A nanobody against the HTH OST-type domain of Tudor domain-containing protein 7

The starting design is a nanobody (VHH) that lays all three CDRs across a largely helical face of its target, the HTH OST-type domain of dog Tudor domain-containing protein 7. All structures and binding effects here are computed, not measured.

Target: EADLVSKMLRAVLQSHKNGIALPRLQGEYRSLTGDWIPFKQLGYPTLEAYLRSVPAVVRIETSRSGEITCYAMA

Starting nanobody: ELQLVESGGGLVQAGGSLTVSCAASGDVSRIVLMGWSRQAPGKERELVAEIFRNGLIKYADTVKGRFTISRDNAKNTLYLQMNSLKPEDTAMYYCAAVILSRSRRFVEHWGQGTQVTVSG

Predicted structure:
Amino acid sequence: EADLVSKMLRAVLQSHKNGIALPRLQGEYRSLTGDWIPFKQLGYPTLEAYLRSVPAVVRIETSRSGEITCYAMA
Amino acid sequence: ELQLVESGGGLVQAGGSLTVSCAASGDVSRIVLMGWSRQAPGKERELVAEIFRNGLIKYADTVKGRFTISRDNAKNTLYLQMNSLKPEDTAMYYCAAVILSRSRRFVEHWGQGTQVTVSG
């Protein structure tokens, strides 16, 4: 399925109701699936660019220090 | 070659219970999640329940509180315990698994299904 990456991403995000930092998101995704989020294979130069392309799946907050936190979208 | 074989379907009275099973064989080490979907005549297939490799479980709202998904990793068998069955639960129940292939892509595998019919 074309959206299986999104499905796995949702599963990780929904397991972290209080949000998850971007580096931890990759770690949890790999723990679930056995591989990293494949943003380059999906056509994106960075993980952040991919995540911003799927706003129905993830909401991103950036702190003043540049730290990125990801939340599940309902 | 991953193969999925469902069993345990049948005819049951409304209010009754039934457990369906799905035996997985072959290359089971790459399974990322397993789940149950169902399709009633004239309707689209809908997700019922799924269990991820990390233990996360998700249910469709229509079955939450009545159905329980579980997996026996030693037997590579997925279960769906269905309680408080209703006529609207009548459907063909399909087992599915998602694996991460050697080419690093997700692939879905489906069983042939087992019929559950709820009368009354």
């Amino acid at each position: 399925e074309a959206d299986l990456v999104s499905k796995m991403l949702r599963a990780v995000l929904q397991s972290h109701k209080n949000g998850i930092a971007l580096p931890r998101l990759q770690g949890e995704y790999r723990s679930l699936t056995g591989d990293w989020i494949p943003f380059k294979q999906l056509g994106y130069p960075t993980l952040e660019a991919y995540l911003r392309s799927v706003p129905a799946v993830v909401r991103i907050e950036t702190s003043r220090s540049g730290e990125i936190t990801c939340y599940a979208m309902a | 070659e991953l193969q999925l074989v469902e069993s345990g379907g049948g005819l049951v009275q409304a209010g009754g219970s039934l457990t369906v099973s799905c035996a997985a064989s072959g290359d089971v080490s790459r399974i990322v999640l397993m789940g149950w979907s169902r399709q009633a005549p004239g309707k689209e297939r809908e997700l019922v329940a799924e269990i991820f490799r990390n233990g996360l479980i998700k249910y469709a709202d229509t079955v939450k509180g009545r159905f329980t998904i579980s997996r026996d990793n030693a037997k590579n068998t997925l279960y769906l315990q269905m309680n408080s069955l209703k006529p609207e639960d009548t459907a063909m129940y399909y087992c599915a698994a998602v694996i991460l292939s050697r080419s690093r892509r997700f692939v879905e595998h489906w069983g042939q299904g087992t019929q559950v019919t709820v009368s009354g």

Numbering runs sequentially along each chain, without an antibody scheme, and residues are the binder's unless marked as the target's. Target Met8 lies at the centre, surrounded by Val32 and Leu33 of CDR1, Phe52 of CDR2, and Val98 and Phe106 of CDR3. Around this greasy patch, Glu50 pairs with target Lys7 and Arg104 with target Asp35, while Arg53 hydrogen-bonds to the target backbone.

1. The first candidate, p.Phe106Leu, trims a CDR3 ring lying against target Leu4, Val5, Met8 and Thr33. Its predicted affinity comes out ahead of the start, making it the current lead. Leucine keeps only target Leu4 and Val5, so the contacts do not explain the gain.

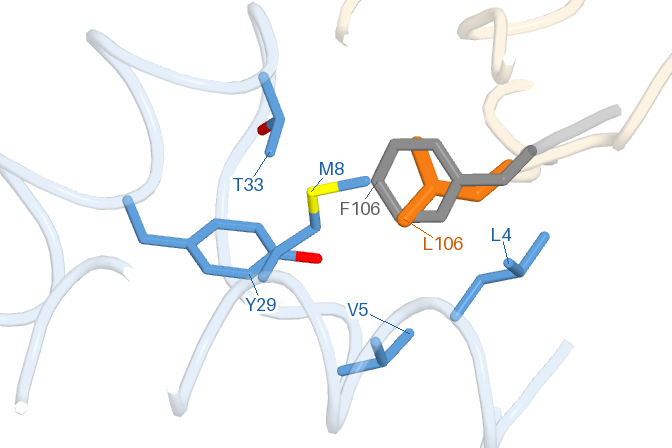
Substitution p.Phe106Leu, old side chain gray and new orange, with target Leu4, Val5, Met8 and Thr33 in blue. In every panel, a dashed line is a polar contact in that particular model; the text follows the consensus of the predictions, so the two can differ.

2. In CDR2, p.Asn54Trp puts an indole where a small amide touches target Leu32. The variant is predicted to be strongly affinity-lowering. Tryptophan finds no additional partner, while Phe52 loses target Met8 and Leu56 loses target Ala11, suggesting that its bulk displaces the loop.

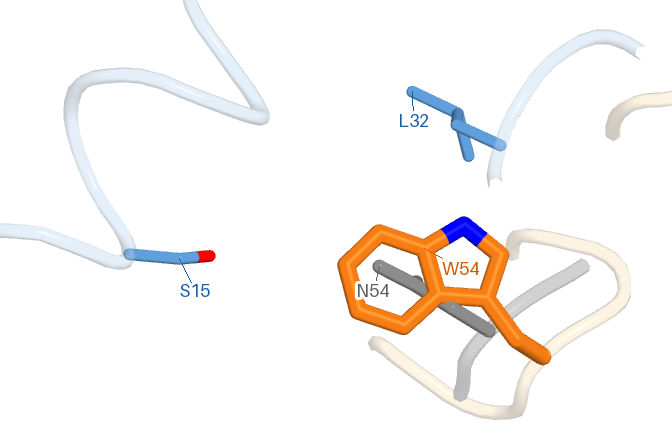
Substitution p.Asn54Trp beside target Ser15 and Leu32.

3. Candidate p.Asn54Trp/p.Ser103Val repeats that change beside target Leu32 and also replaces a CDR3 serine with no settled contact. The pair pushes predicted binding sharply downward. Trp54 now lies along target Ser31, Leu32 and Thr33, but apparently at its neighbours' expense: Val32 leaves target Met8, Leu56 leaves target Ala11, and Arg53 loses its bond to target Leu32.

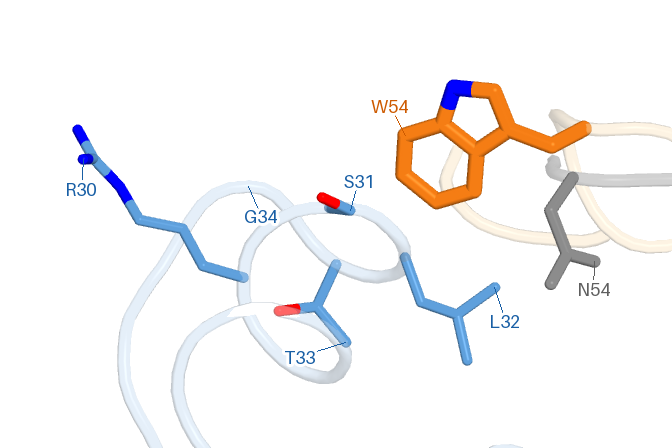
Substitution p.Asn54Trp with the target stretch from Arg30 to Gly34.

4. With p.Val32Phe/p.Arg53Leu, a valine nestled against target Met8, Leu32 and Thr33 grows, and the arginine bonding to the backbone of target Ser31 and Leu32 turns apolar. Modelling suggests a large loss of affinity. No reliable pose emerges; crowding and lost hydrogen bonds are both plausible causes.

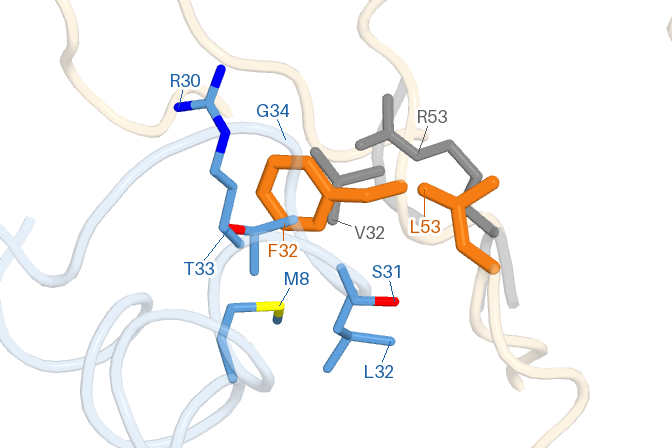
Substitutions p.Val32Phe/p.Arg53Leu near target Met8, Ser31, Leu32 and Thr33.

5. Next, p.Arg53Tyr changes only that backbone-binding arginine. Its computed affinity falls behind the current lead's. Tyrosine makes no lasting contact, and Phe52, Asn54 and Leu56 each lose one, though Lys58 gains target Ala11. Arginine's long, flexible hydrogen-bond donor probably suits the carbonyls at this helix end better than a rigid phenol does.

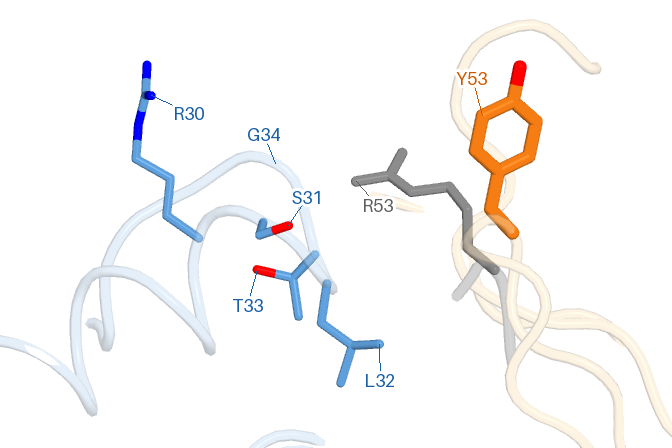
Substitution p.Arg53Tyr alongside target Ser31, Leu32 and Thr33.

6. Candidate p.Phe52Val/p.Asn54Asp/p.Leu56Thr/p.Leu106Tyr alters the CDR2 residues covering target Met8, Ala11 and Leu32, plus the leucine on target Leu4 and Val5. It is modelled as severely affinity-lowering and cannot be placed with confidence. A smaller, more polar CDR2 may cover the apolar patch poorly, but no single substitution can be blamed.

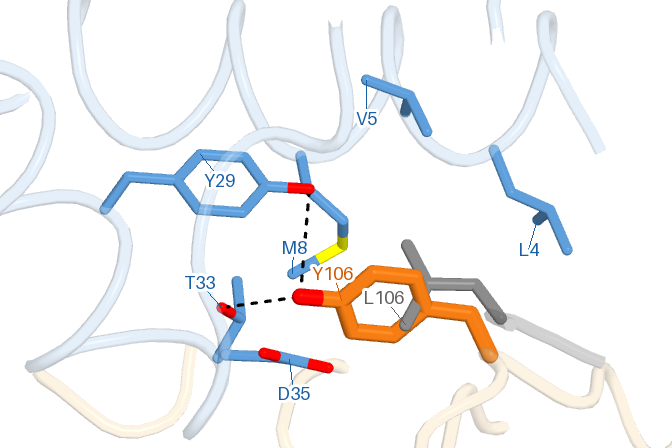
Substitution p.Leu106Tyr among target Leu4, Val5, Met8 and Tyr29.

7. In CDR3, p.Arg104Leu replaces the arginine paired with target Asp35. This pushes predicted binding downward. Leucine merely grazes target Asp35 and Gln41, and Leu56 slips off target Ala11. Arg53 gains a bond to target Thr33, which seemingly cannot make up for the missing salt bridge.

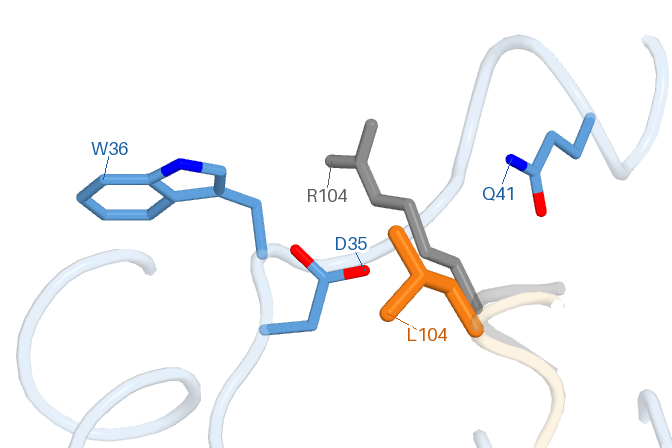
Substitution p.Arg104Leu facing target Asp35, Trp36 and Gln41.

8. Candidate p.Arg53Val/p.Glu108Arg shortens the residue bonded to target Ser31 and Leu32 and reverses a CDR3 charge resting on target Leu4. Modelling suggests that the binder probably loses affinity. Val53 hardly reaches target Leu32, while Arg108 keeps target Leu4 but brings a positive charge near target Lys7. Either could be costly.

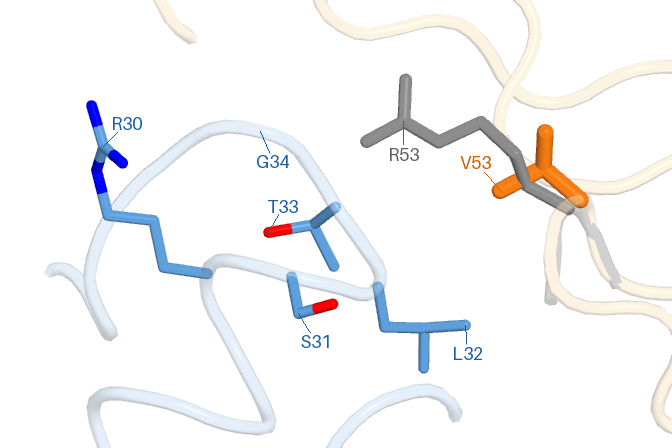
Substitution p.Arg53Val next to target Ser31, Leu32 and Thr33.

9. In p.Leu56Phe/p.Val98Ile/p.Leu106Phe/p.Val107Ser, the outgoing Leu56 touches target Ala11, Val98 and Leu106 together cover target Leu4, Val5 and Met8, and Val107 skims target Leu4. Predicted affinity comes out about even, so the current lead stays. Phe56 adds target Gln14 and Ser15, Ile98 trades target Leu4 for Lys7, and Phe106 regains target Met8 and Thr33 plus a backbone hydrogen bond to target Glu1. Contacts lost by Leu100 and Glu108 may offset these gains.

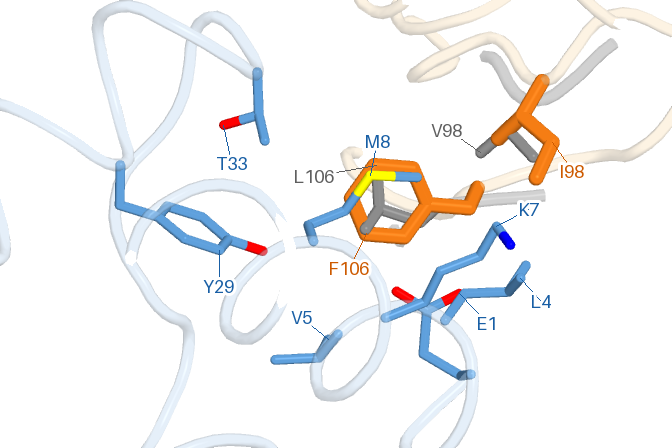
Substitutions p.Val98Ile/p.Leu106Phe with target Glu1, Leu4, Val5, Lys7 and Met8.

10. Candidate p.Leu106Ile/p.Glu108Ile changes two residues that share target Leu4, the first also touching target Val5. It is predicted to be heavily affinity-lowering, with no trustworthy pose. Added β-branching might reshape CDR3, but there are no dependable contacts to check that against.

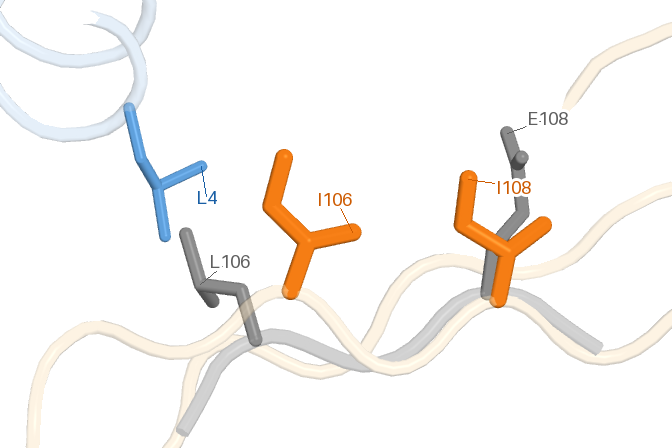
Substitutions p.Leu106Ile/p.Glu108Ile near target Leu4, with the old binder overlaid on the new pose.

11. Candidate p.Leu33Tyr/p.Asn54Trp/p.Lys58Ile/p.Val98Ile spans all three CDRs. Beforehand, Leu33 touches target Met8, Asn54 target Leu32, and Val98 target Leu4 and Met8, while Lys58 hydrogen-bonds to target Gln14. The set pushes predicted binding upward and becomes the current lead. Trp54 now bridges two helices, contacting target Met8, Ala11, Val12, Leu32 and Thr33 and hydrogen-bonding to target Ser15. Tyr33 and Ile98 meet target Lys7, while Ile58 only brushes target Gln14. An indole suits an apolar groove with a hydroxyl at its rim. Since it fares badly in candidates 2 and 3, the accompanying substitutions probably help it seat, and the credit belongs to the group.

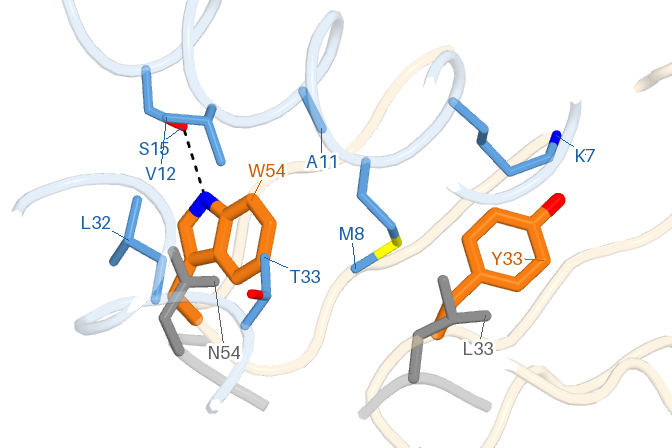
Substitutions p.Leu33Tyr/p.Asn54Trp with target Lys7, Met8, Ala11, Val12, Ser15 and Leu32.

12. On that background, p.Phe52Tyr/p.Leu106Phe adds a hydroxyl to the ring over target Lys7, Met8 and Ala11, and restores phenylalanine beside target Leu4 and Val5. Modelling suggests a gain in affinity, and both substitutions are carried forward. Tyr52 holds target Met8 and Ala11, while Phe106 extends again to target Met8 and Thr33. Fuller packing may help, but leucine is preferred in candidate 1, so either context matters or Tyr52 supplies the gain.

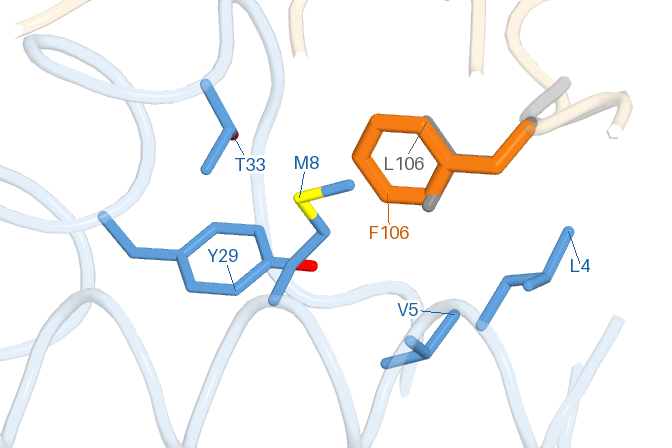
Substitution p.Leu106Phe among target Leu4, Val5, Met8 and Thr33.

13. Candidate p.Trp54Asn/p.Ile58Phe takes the indole out of its groove and enlarges the residue skimming target Gln14. Its predicted affinity comes out far behind the current lead's. Asn54 keeps only target Leu32. Phe58 settles on target Ala11 and Gln14, but this peripheral packing apparently cannot replace a filled groove.

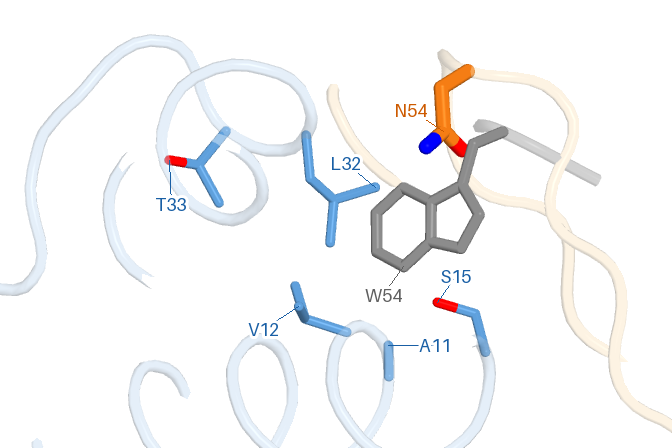
Substitution p.Trp54Asn with target Ala11, Val12, Ser15, Leu32 and Thr33.

14. Candidate p.Tyr52Phe/p.Trp54Asn/p.Leu56Phe/p.Val107Ser changes three CDR2 residues converging on target Ala11, along with the valine near target Leu4. It is computed to be strongly affinity-lowering. Phe52 adds target Lys7 and Leu32, and Phe56 adds target Gln14 and Ser15, while Ser107 stays marginal. Asn54 again touches only target Leu32, making the missing indole the likeliest cause.

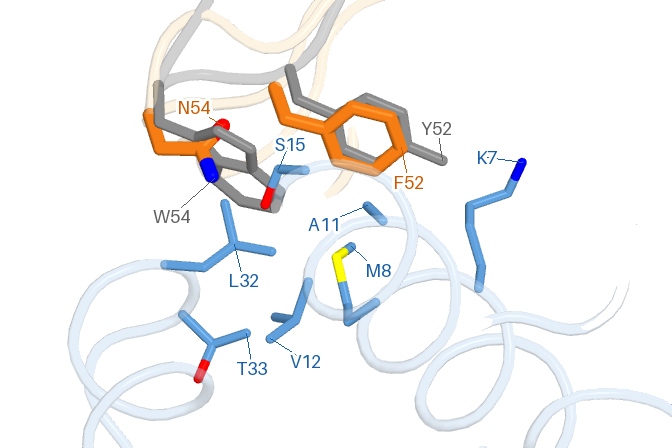
Substitutions p.Tyr52Phe/p.Trp54Asn against target Lys7, Met8, Ala11 and Leu32.

15. The pair p.Tyr52Phe/p.Trp54Asn reverts just the tyrosine on target Met8 and Ala11 and the tryptophan between the helices. It drives predicted binding steeply downward. Phe52 keeps both partners and adds target Lys7, while Asn54 touches target Leu32 and even preserves the hydrogen bond to target Ser15. That suggests the indole's broad apolar surface matters more than the bond alone.

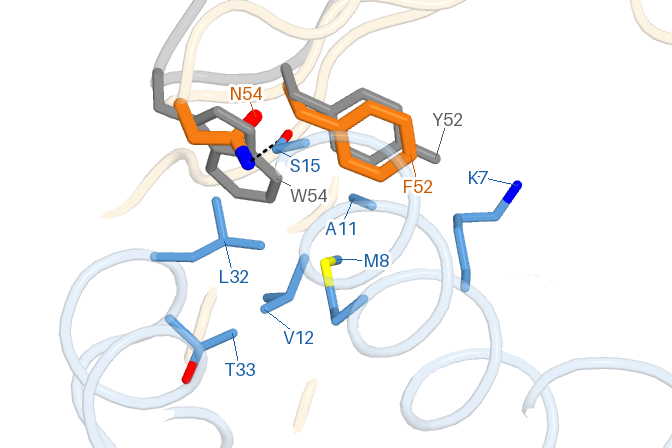
Substitutions p.Tyr52Phe/p.Trp54Asn beside target Met8, Ala11, Ser15 and Leu32.

16. Candidate p.Tyr52Val/p.Trp54Thr/p.Leu56His/p.Arg104Tyr replaces the CDR2 cluster around target Ala11 and the arginine paired with target Asp35. Modelling suggests that the binder loses much of its affinity. Its placement is uncertain, perhaps because aromatic packing and a salt bridge disappear together.

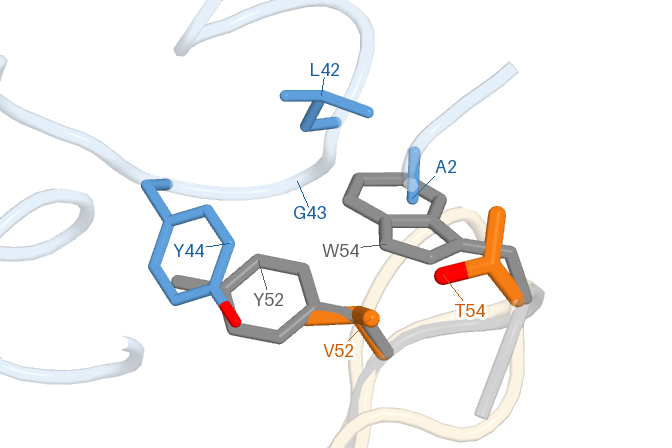
Substitutions p.Tyr52Val/p.Trp54Thr near target Ala2, Leu42, Gly43 and Tyr44, with the old binder overlaid on the new pose.

17. With p.Trp54Leu/p.Val107Leu, leucines replace both the groove-filling indole and the valine grazing target Leu4. Predicted affinity falls far behind the current lead's, and no convincing pose is found. Hydrophobicity alone may be insufficient at position 54, though the CDR3 substitution could also contribute.

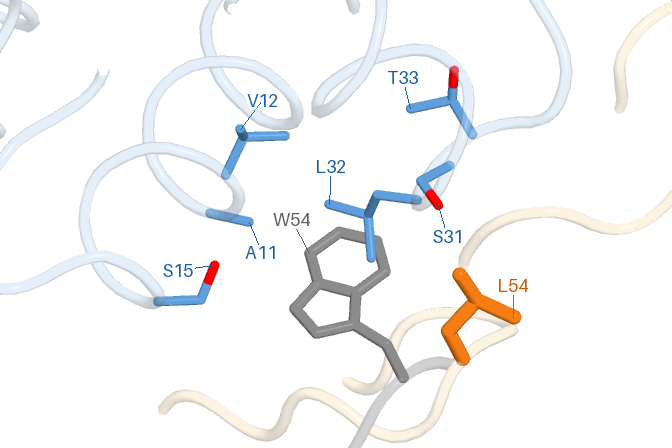
Substitution p.Trp54Leu with target Ala11, Val12, Ser15 and Leu32.

18. Alone, p.Leu56Phe enlarges the CDR2 residue resting on target Ala11. The variant is predicted to be sharply affinity-lowering and lacks a dependable pose. Phe56 finds room in candidates 9 and 14, both with Asn54, so it may compete with Trp54 for the space near target Ala11 and Ser15.

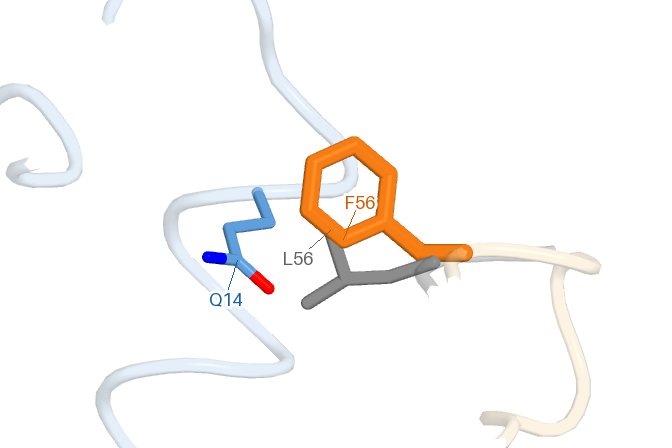
Substitution p.Leu56Phe near target Gln14, with the old binder overlaid on the new pose.

19. Candidate p.Tyr52Phe/p.Ile98Val removes a hydroxyl from the ring on target Met8 and Ala11 and a carbon from the side chain on target Leu4, Lys7 and Met8. This pushes predicted binding downward. Phe52 keeps only target Ala11, Val98 loses target Lys7, and Phe106 and Glu108 each shed a contact. Although Tyr33 picks up target Met8, the central packing seems looser.

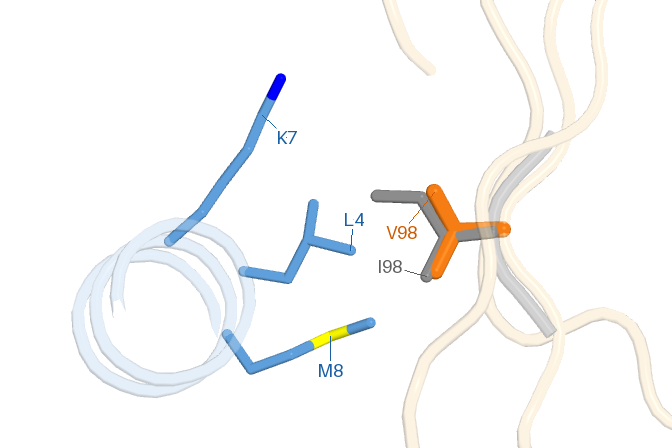
Substitution p.Ile98Val beside target Leu4, Lys7 and Met8.

The best design overall is candidate 12, with a confidently modelled interface and predicted binding far better than the start's. It carries p.Leu33Tyr/p.Phe52Tyr/p.Asn54Trp/p.Lys58Ile/p.Val98Ile, position 106 having returned to phenylalanine.

Final nanobody: ELQLVESGGGLVQAGGSLTVSCAASGDVSRIVYMGWSRQAPGKERELVAEIYRWGLIIYADTVKGRFTISRDNAKNTLYLQMNSLKPEDTAMYYCAAIILSRSRRFVEHWGQGTQVTVSG

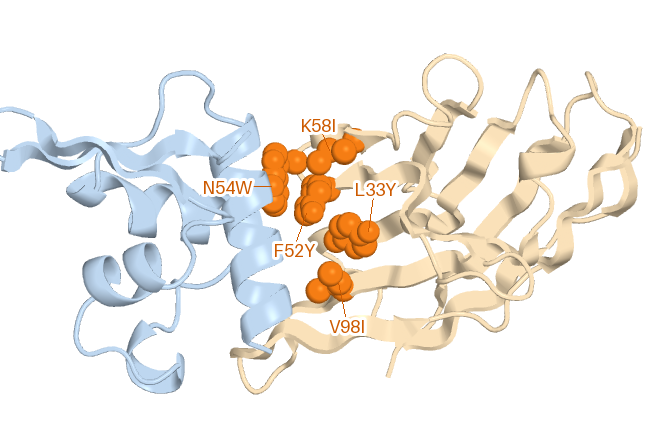
The final complex, target pale blue and binder pale orange, with side chains that differ from the start as orange spheres.

For this target, the predictions favor a closely fitted apolar centre. Trp54 fills the groove lined by target Ala11, Val12, Leu32 and Thr33 and bonds to target Ser15, but is seen seated only in the company of Tyr33, Ile58 and Ile98. Val32, Tyr52, Ile98 and Phe106 enclose target Met8, with leucine also serving at 106 in an earlier background. At the rim, the models favor Arg53 against the backbone of target Leu32 and Thr33, and Arg104 against target Asp35. Glu50 and Arg105 pair with target Lys7 and Glu1 respectively, though neither is tested by substitution.

The predictions argue against replacing Arg53 or Arg104 with uncharged side chains, shrinking the CDR2 aromatics, and putting phenylalanine at 56 beside Trp54. More tentatively, they disfavor positive charge near target Lys7. Large side chains appear to pay off only where their neighbours leave them room.